Client: My starting design is an 89-residue minibinder: SNEEDEKKKKIIRKEMRATSKAKFGYMMPAMRAAVRLNNTKDDLKEAGGDDEKLKKKIAALEKEVAYNKKEAEKQLKKLKELTKEEKKL

Its target is a DUF2383 domain-containing protein from Eubacteriales: MSADAEMLNFVYQNSQMGVETLNQLLPMIDNEAFKKRIEAQLKEYKQIHEEAKELLNRHGYDEKGIGALEKIMTYLMIDMKTLMDKSSSHIAEMLIQGSNMGIIDAVKRINQYEKEAEKEVTALMKRLLKFEENNVERLKDAL

Co-folded model of the target and the binder:
Amino acid sequence: MSADAEMLNFVYQNSQMGVETLNQLLPMIDNEAFKKRIEAQLKEYKQIHEEAKELLNRHGYDEKGIGALEKIMTYLMIDMKTLMDKSSSHIAEMLIQGSNMGIIDAVKRINQYEKEAEKEVTALMKRLLKFEENNVERLKDAL
Amino acid sequence: SNEEDEKKKKIIRKEMRATSKAKFGYMMPAMRAAVRLNNTKDDLKEAGGDDEKLKKKIAALEKEVAYNKKEAEKQLKKLKELTKEEKKL
């Protein structure tokens, strides 16, 4: 797989994980101000996901979805709806954990592929990275 | 059901939060390993299905997914038990 395909599919998959996670969490959020912040994150994940899809298609690369992940995510998140503390602090802590993992993975791919990848592809990856860093910082207020 | 019950609820809720954090800590590596597994299976398919390095990587990722998923399920079971204990108070 080319450097461009590796980077674009990571952006596609990481943003898809973001969309799926937030779609599962949003119905459980009672605090309206916090919910609006999470809706804004969801919107940005969707935009990044669509841009990655468009670039993959433009370059003729296959979109590599997160199929196996959906089963794990859906099963575990359903019980959160009925069993867990839905406080903004608790949800923010979980989302920060997820975003930090995405940050680490994004940085590793930038370090590995940046010199080989096209600038447009690298720019989209860096947009995702900055977005995840901002997510972590903005969520700290809810802890 | 009084001051002592409220103290017990506090302890249970603290453990519930720790258990939920542990569950998520296993769930996230499981999710990411599953994505790597899917990508590696696609790589093997593109290589014609006959790459021993990729086959070994797939087997290792399958174990990583299974381990983290099972540990997350253990935490989920524990969380259900703690919720039942809290409701009794």
């Amino acid at each position: 797989m080319s450097a461009d395909a590796e980077m674009l599919n990571f952006v596609y998959q990481n943003s898809q994980m973001g969309v799926e996670t937030l779609n599962q969490l949003l119905p459980m959020i009672d605090n309206e101000a916090f919910k609006k912040r999470i809706e804004a994150q969801l919107k940005e994940y969707k935009q990044i996901h669509e841009e990655a899809k468009e670039l993959l298609n433009r370059h003729g690369y296959d979109e590599k979805g997160i199929g196996a992940l959906e089963k794990i995510m859906t099963y575990l998140m359903i019980d959160m709806k009925t069993l867990m503390d839905k406080s903004s602090s608790h949800i923010a802590e979980m989302l920060i954990q997820g975003s930090n993992m995405g940050i680490i993975d994004a940085v590793k791919r930038i370090n590995q592929y940046e010199k080989e990848a096209e600038k447009e592809v690298t720019a989209l990856m860096k947009r995702l990275l900055k977005f995840e860093e901002n997510n972590v910082e903005r969520l700290k207020d809810a802890l | 059901s009084n001051e002592e019950d409220e103290k017990k609820k506090k302890i249970i809720r603290k453990e519930m939060r720790a258990t939920s954090k542990a569950k998520f800590g296993y769930m996230m590596p499981a999710m990411r390993a599953a994505v790597r597994l899917n990508n590696t299976k696609d790589d093997l398919k593109e290589a014609g299905g006959d790459d021993e390095k990729l086959k070994k990587k797939i087997a290792a990722l399958e174990k990583e997914v299974a381990y983290n998923k099972k540990e997350a399920e253990k935490q989920l079971k524990k969380l259900k038990e703690l919720t039942k204990e809290e409701k009794k108070l």

How does the binder sit?

Consultant: Mostly along its first helix. Binder F24, M27, M28 and M31 cover a methionine-rich surface, flanked by salt bridges to target E93, D105 and K64. The second helix reaches target Y75 and D79. All structures and outcomes here are predicted, not measured.

Client: What do R17I, V35L and K80R do together?

Consultant: The design comes out about level with the start, which remains the running best. Salt bridges to target E93 and D79 disappear, while binder L35 trades target M17 for L69. Gains and losses may cancel.

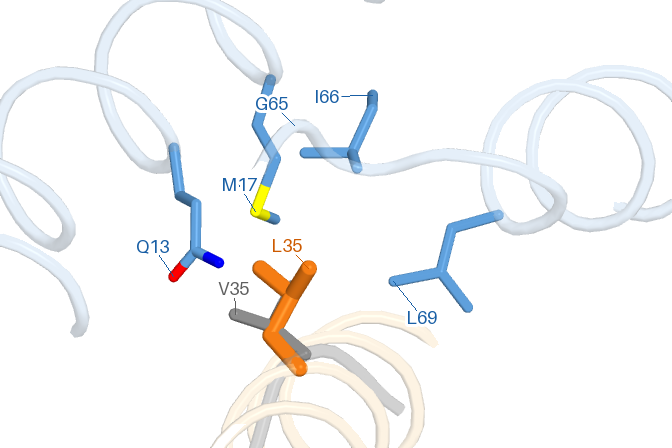
V35L near target Q13, I66 and L69, with the old side chain gray, the new orange and target residues blue. In every panel, a dashed line is a polar contact in that particular model; the description keeps to bonds found in a majority of the models.

Client: And K80I alone?

Consultant: Level again, and not kept. This second-helix position loses its salt bridge to target D79 and only grazes L83, so the bridge seems dispensable.

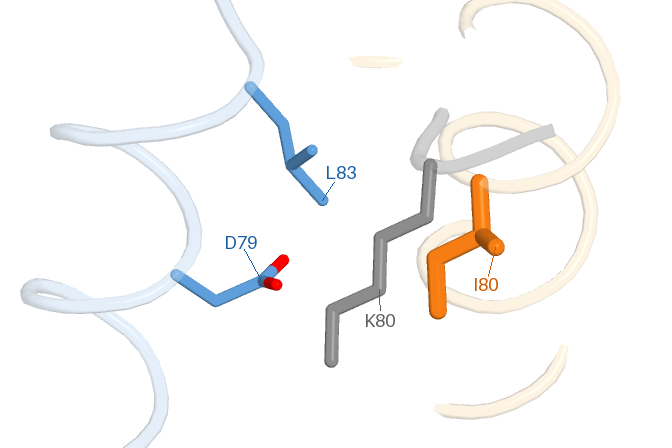
K80I beside target D79 and L83.

Client: How about R32H, A34Y and L76R?

Consultant: The prediction hardly changes, so the start stays. Histidine hydrogen-bonds to target D105 but loses arginine's reach to N14 and M17. Tyrosine against target I72 and the new arginine's hydrogen bond to Y75 may compensate.

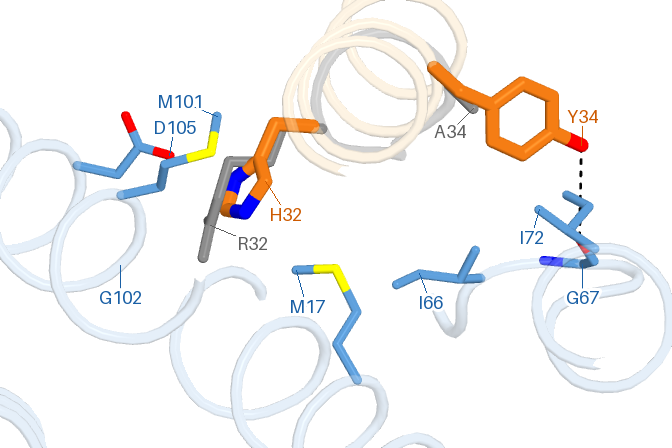
R32H and A34Y with target I72, M101 and D105.

Client: What about S20E, R36E and L79A?

Consultant: That design comes out ahead in the prediction and becomes the running best. Serine only hydrogen-bonds to target H90; the longer glutamate lies against L83, M84 and H90 and bonds to the loop backbone at M84 and D85. The pose shifts too. Binder E36 and A79 make no lasting contact, so E20 is the likeliest contributor, though this design doesn't isolate it.

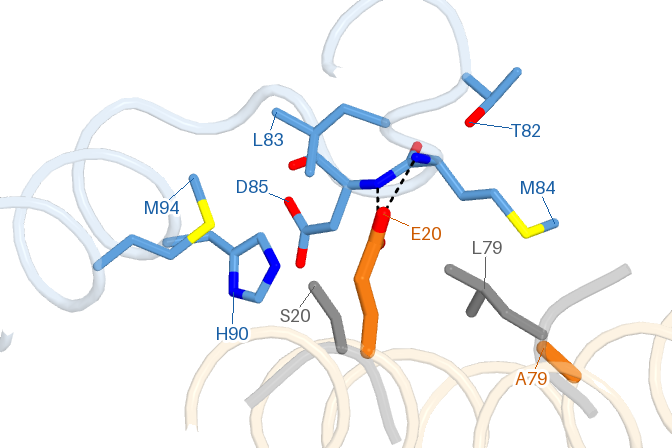
S20E and L79A with target L83, M84, D85 and H90.

Client: From there, R32K?

Consultant: It falls behind. Lysine keeps the salt bridge to target D105 but loses M17 and the hydrogen bond to N14. Charge alone apparently cannot replace arginine's broad, hydrogen-bonding tip.

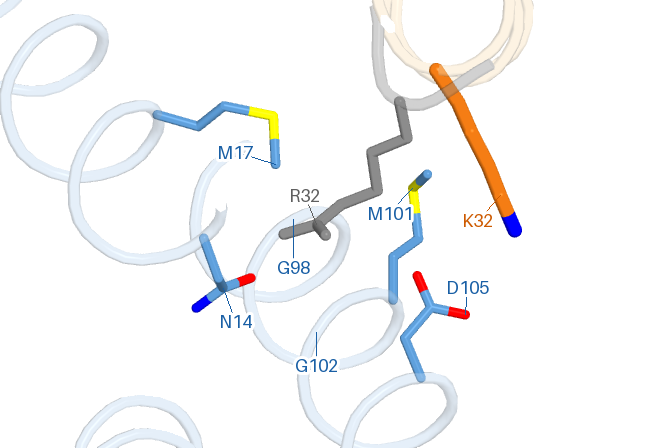
R32K among target N14, M17, M101 and D105.

Client: And V35W?

Consultant: Far behind in the prediction. Valine rests against target Q13 and I66, whereas tryptophan spreads over F10, Q13, N14, M17 and L69. The binder shifts, and its E20 loses part of its hold on the target loop. The bulky ring probably levers the helix out of place.

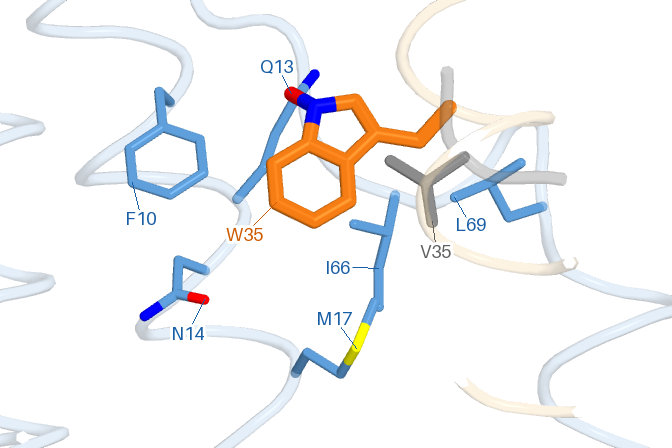
V35W among target F10, Q13, N14, M17 and L69.

Client: What happens with E20S and E73A?

Consultant: The pair comes out behind. Serine gives up the backbone bonds to target M84 and D85, and alanine, on the second helix, loses target M77. Either loss could matter.

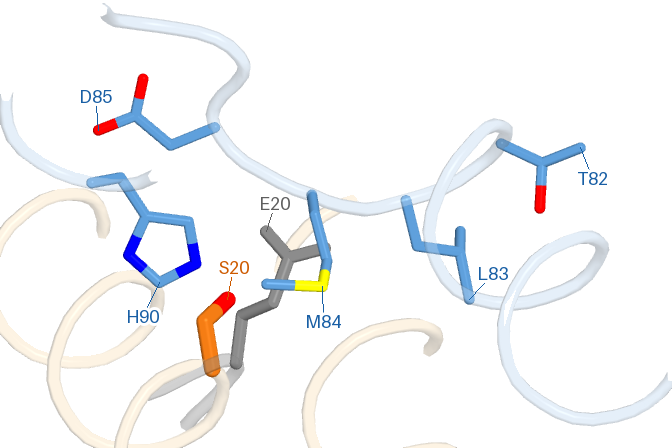
E20S beside target M84, D85 and H90.

Client: How does F24N fare?

Consultant: It lands far behind the running best. Phenylalanine nestles among target M80, L83 and M94, while small, polar asparagine merely brushes M94 and Q97, and the pose moves. That suggests binder F24 is a hydrophobic anchor.

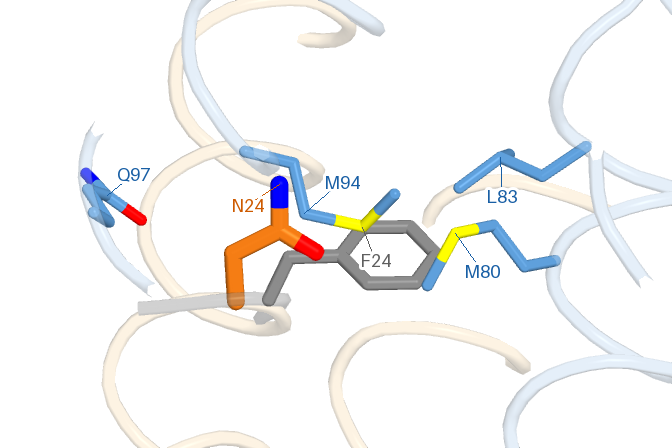
F24N among target M80, L83, M94 and Q97.

Client: And E20P?

Consultant: The prediction puts it behind. Proline still touches target L83 and M84, but its side chain cannot hydrogen-bond to their loop, and the binder shifts. This supports a role for glutamate's bonds, though proline may also distort the helix.

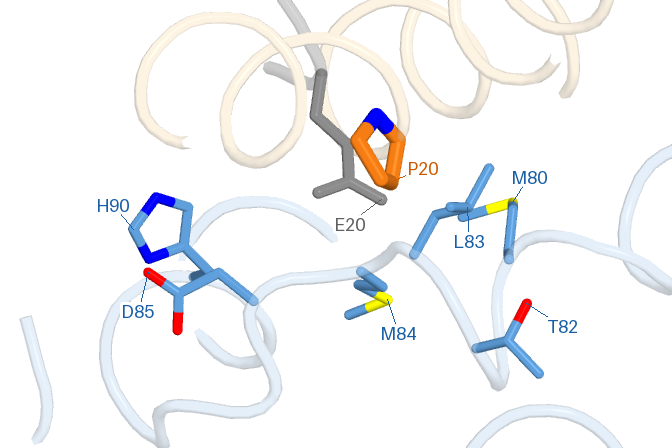
E20P near target M80, L83, M84 and D85.

Client: What does A34L do?

Consultant: It comes out ahead and is carried forward. Alanine scarcely reaches target I72; leucine meets I72, Y75 and L76, plausibly covering more of that greasy helix face.

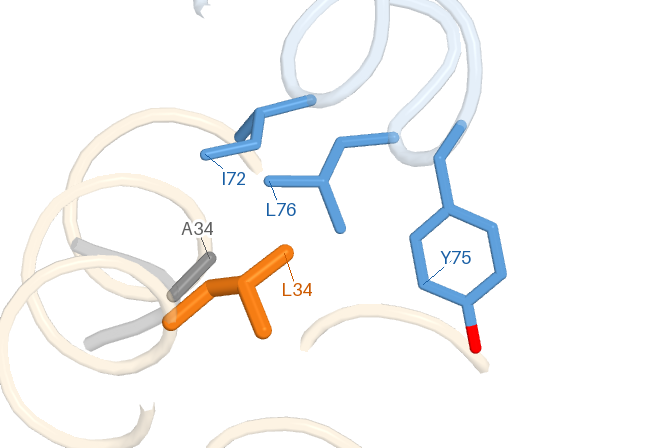
A34L against target I72, Y75 and L76.

Client: And K21T with D43K?

Consultant: Ahead in the prediction, giving a new running best. Threonine gives up a salt bridge to target E93 but hydrogen-bonds to H90. Farther along the first helix, position 43 loses its bridge to target K64 but turns a like-charge encounter with E6 into a salt bridge. Either replacement could be responsible.

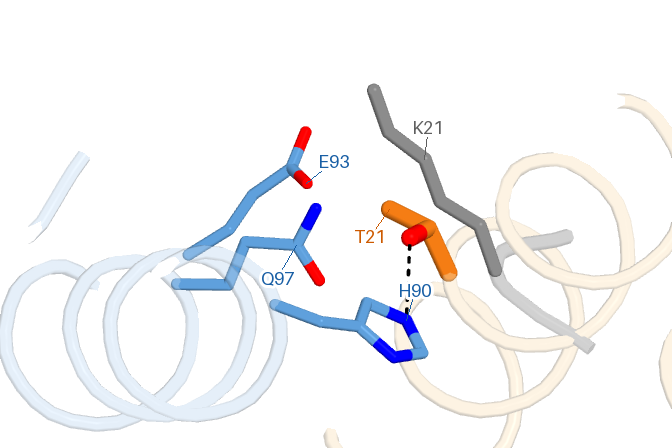
K21T beside target H90, E93 and Q97.

Client: What about T21F, A30L and K69Y?

Consultant: Together they come out behind. Phenylalanine drops the hydrogen bond to target H90, leucine only skims L76 where alanine fits against it, and tyrosine keeps Y75 but loses L76. Binder E20 also slips off target M84. No single replacement can be blamed.

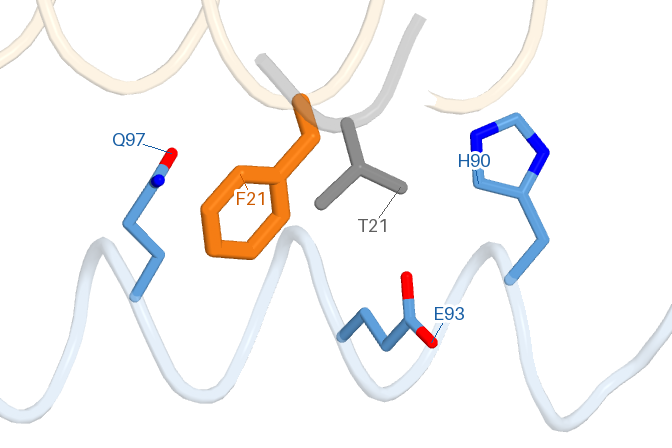
T21F beside target H90, E93 and Q97.

Client: M27I and N38A?

Consultant: About even, so neither is kept. Isoleucine retains target I78 and swaps M77 for L76, one hydrophobic contact for another. Binder N38 hardly reaches target I72, so alanine has little to lose.

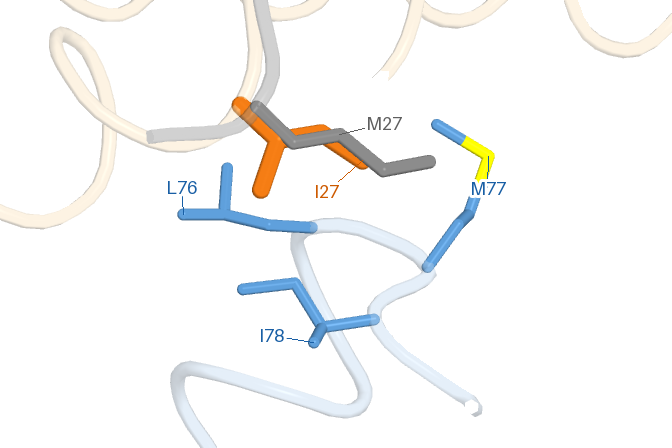
M27I with target L76, M77 and I78.

Client: What if L34A restores the alanine?

Consultant: The design comes out roughly level, and leucine stays. Alanine keeps target I72 but loses Y75 and L76. The contacts don't explain why leucine's earlier advantage fails to show in this background.

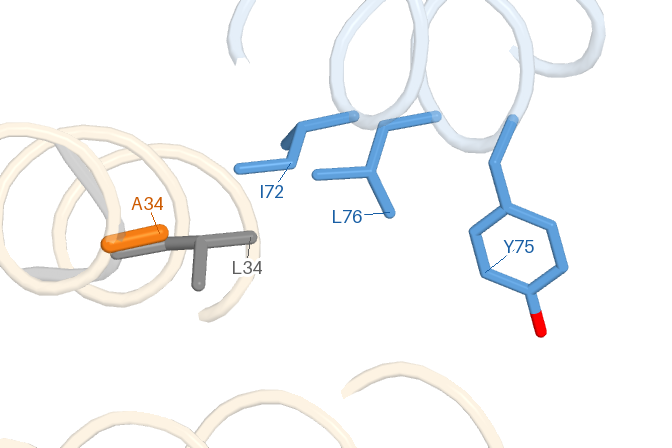
L34A against target I72, Y75 and L76.

Client: How about F24Y, V35F and K69W?

Consultant: This one falls behind. Tyrosine keeps target M94 but loses M80, phenylalanine trades I66 for Q13, and tryptophan exchanges L76 for I72. The pose shifts, perhaps from added bulk, but the effects can't be separated.

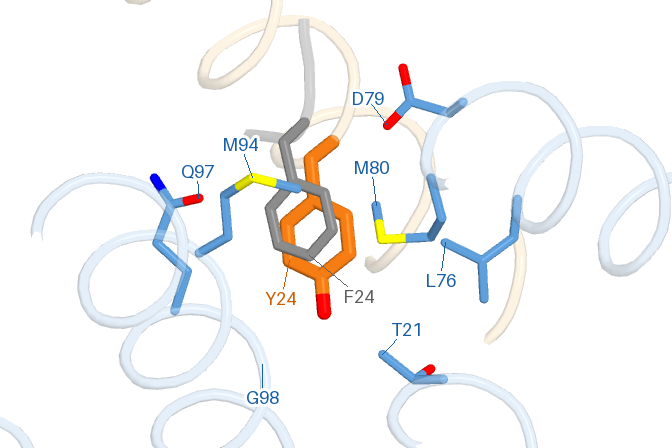
F24Y among target M80, M94 and Q97.

Client: And P29A?

Consultant: It comes out ahead in the prediction and is kept. Both residues touch target M101, and the backbone of binder T21 gains a hydrogen bond to target Q97. Alanine restores the backbone NH that proline lacks, so a more regular first helix is a plausible reason.

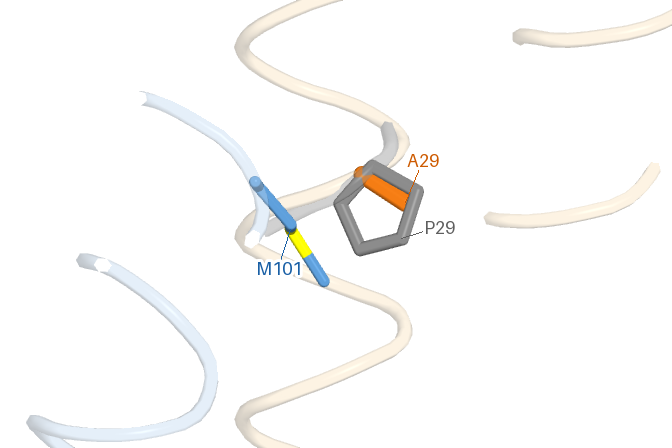
P29A beside target M101.

Client: Which design is best overall?

Consultant: The one carrying S20E, K21T, P29A, A34L, R36E, D43K and L79A. It comes out far ahead of the start, with a confidently predicted interface: SNEEDEKKKKIIRKEMRATETAKFGYMMAAMRALVELNNTKDKLKEAGGDDEKLKKKIAALEKEVAYNKKEAEKQLKKAKELTKEEKKL

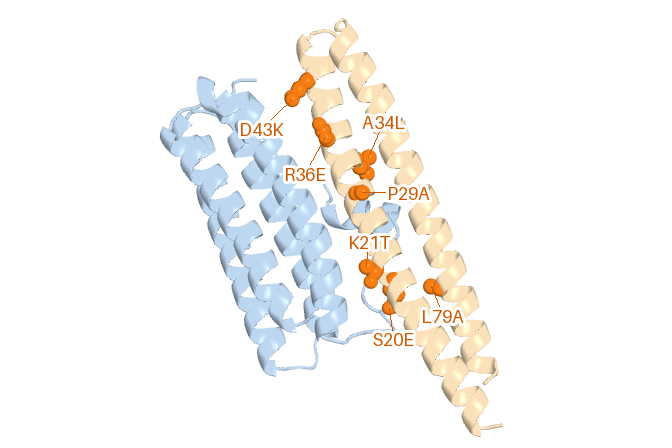
The final complex, target pale blue and binder pale orange, with side chains that differ from the start as orange spheres.

Client: So what does this target want from a binder?

Consultant: The predictions favor a helix with a hydrophobic middle and polar contacts on either side. The best-supported binder positions are 24, with phenylalanine against target M80 and M94; 20, with glutamate bonding to the target backbone at M84 and D85; and 32, with arginine spanning target N14 and D105.

They also favor alanine at binder position 29 and, as a pair, threonine at 21 and lysine at 43, facing target H90 and E6. Leucine at binder position 34 helps in one background only, and position 80 seems not to need its charge.

On the binder, they disfavor proline at 20 or 29, asparagine at 24, lysine at 32 and tryptophan at 35, where compact valine fares much better despite touching less of the target.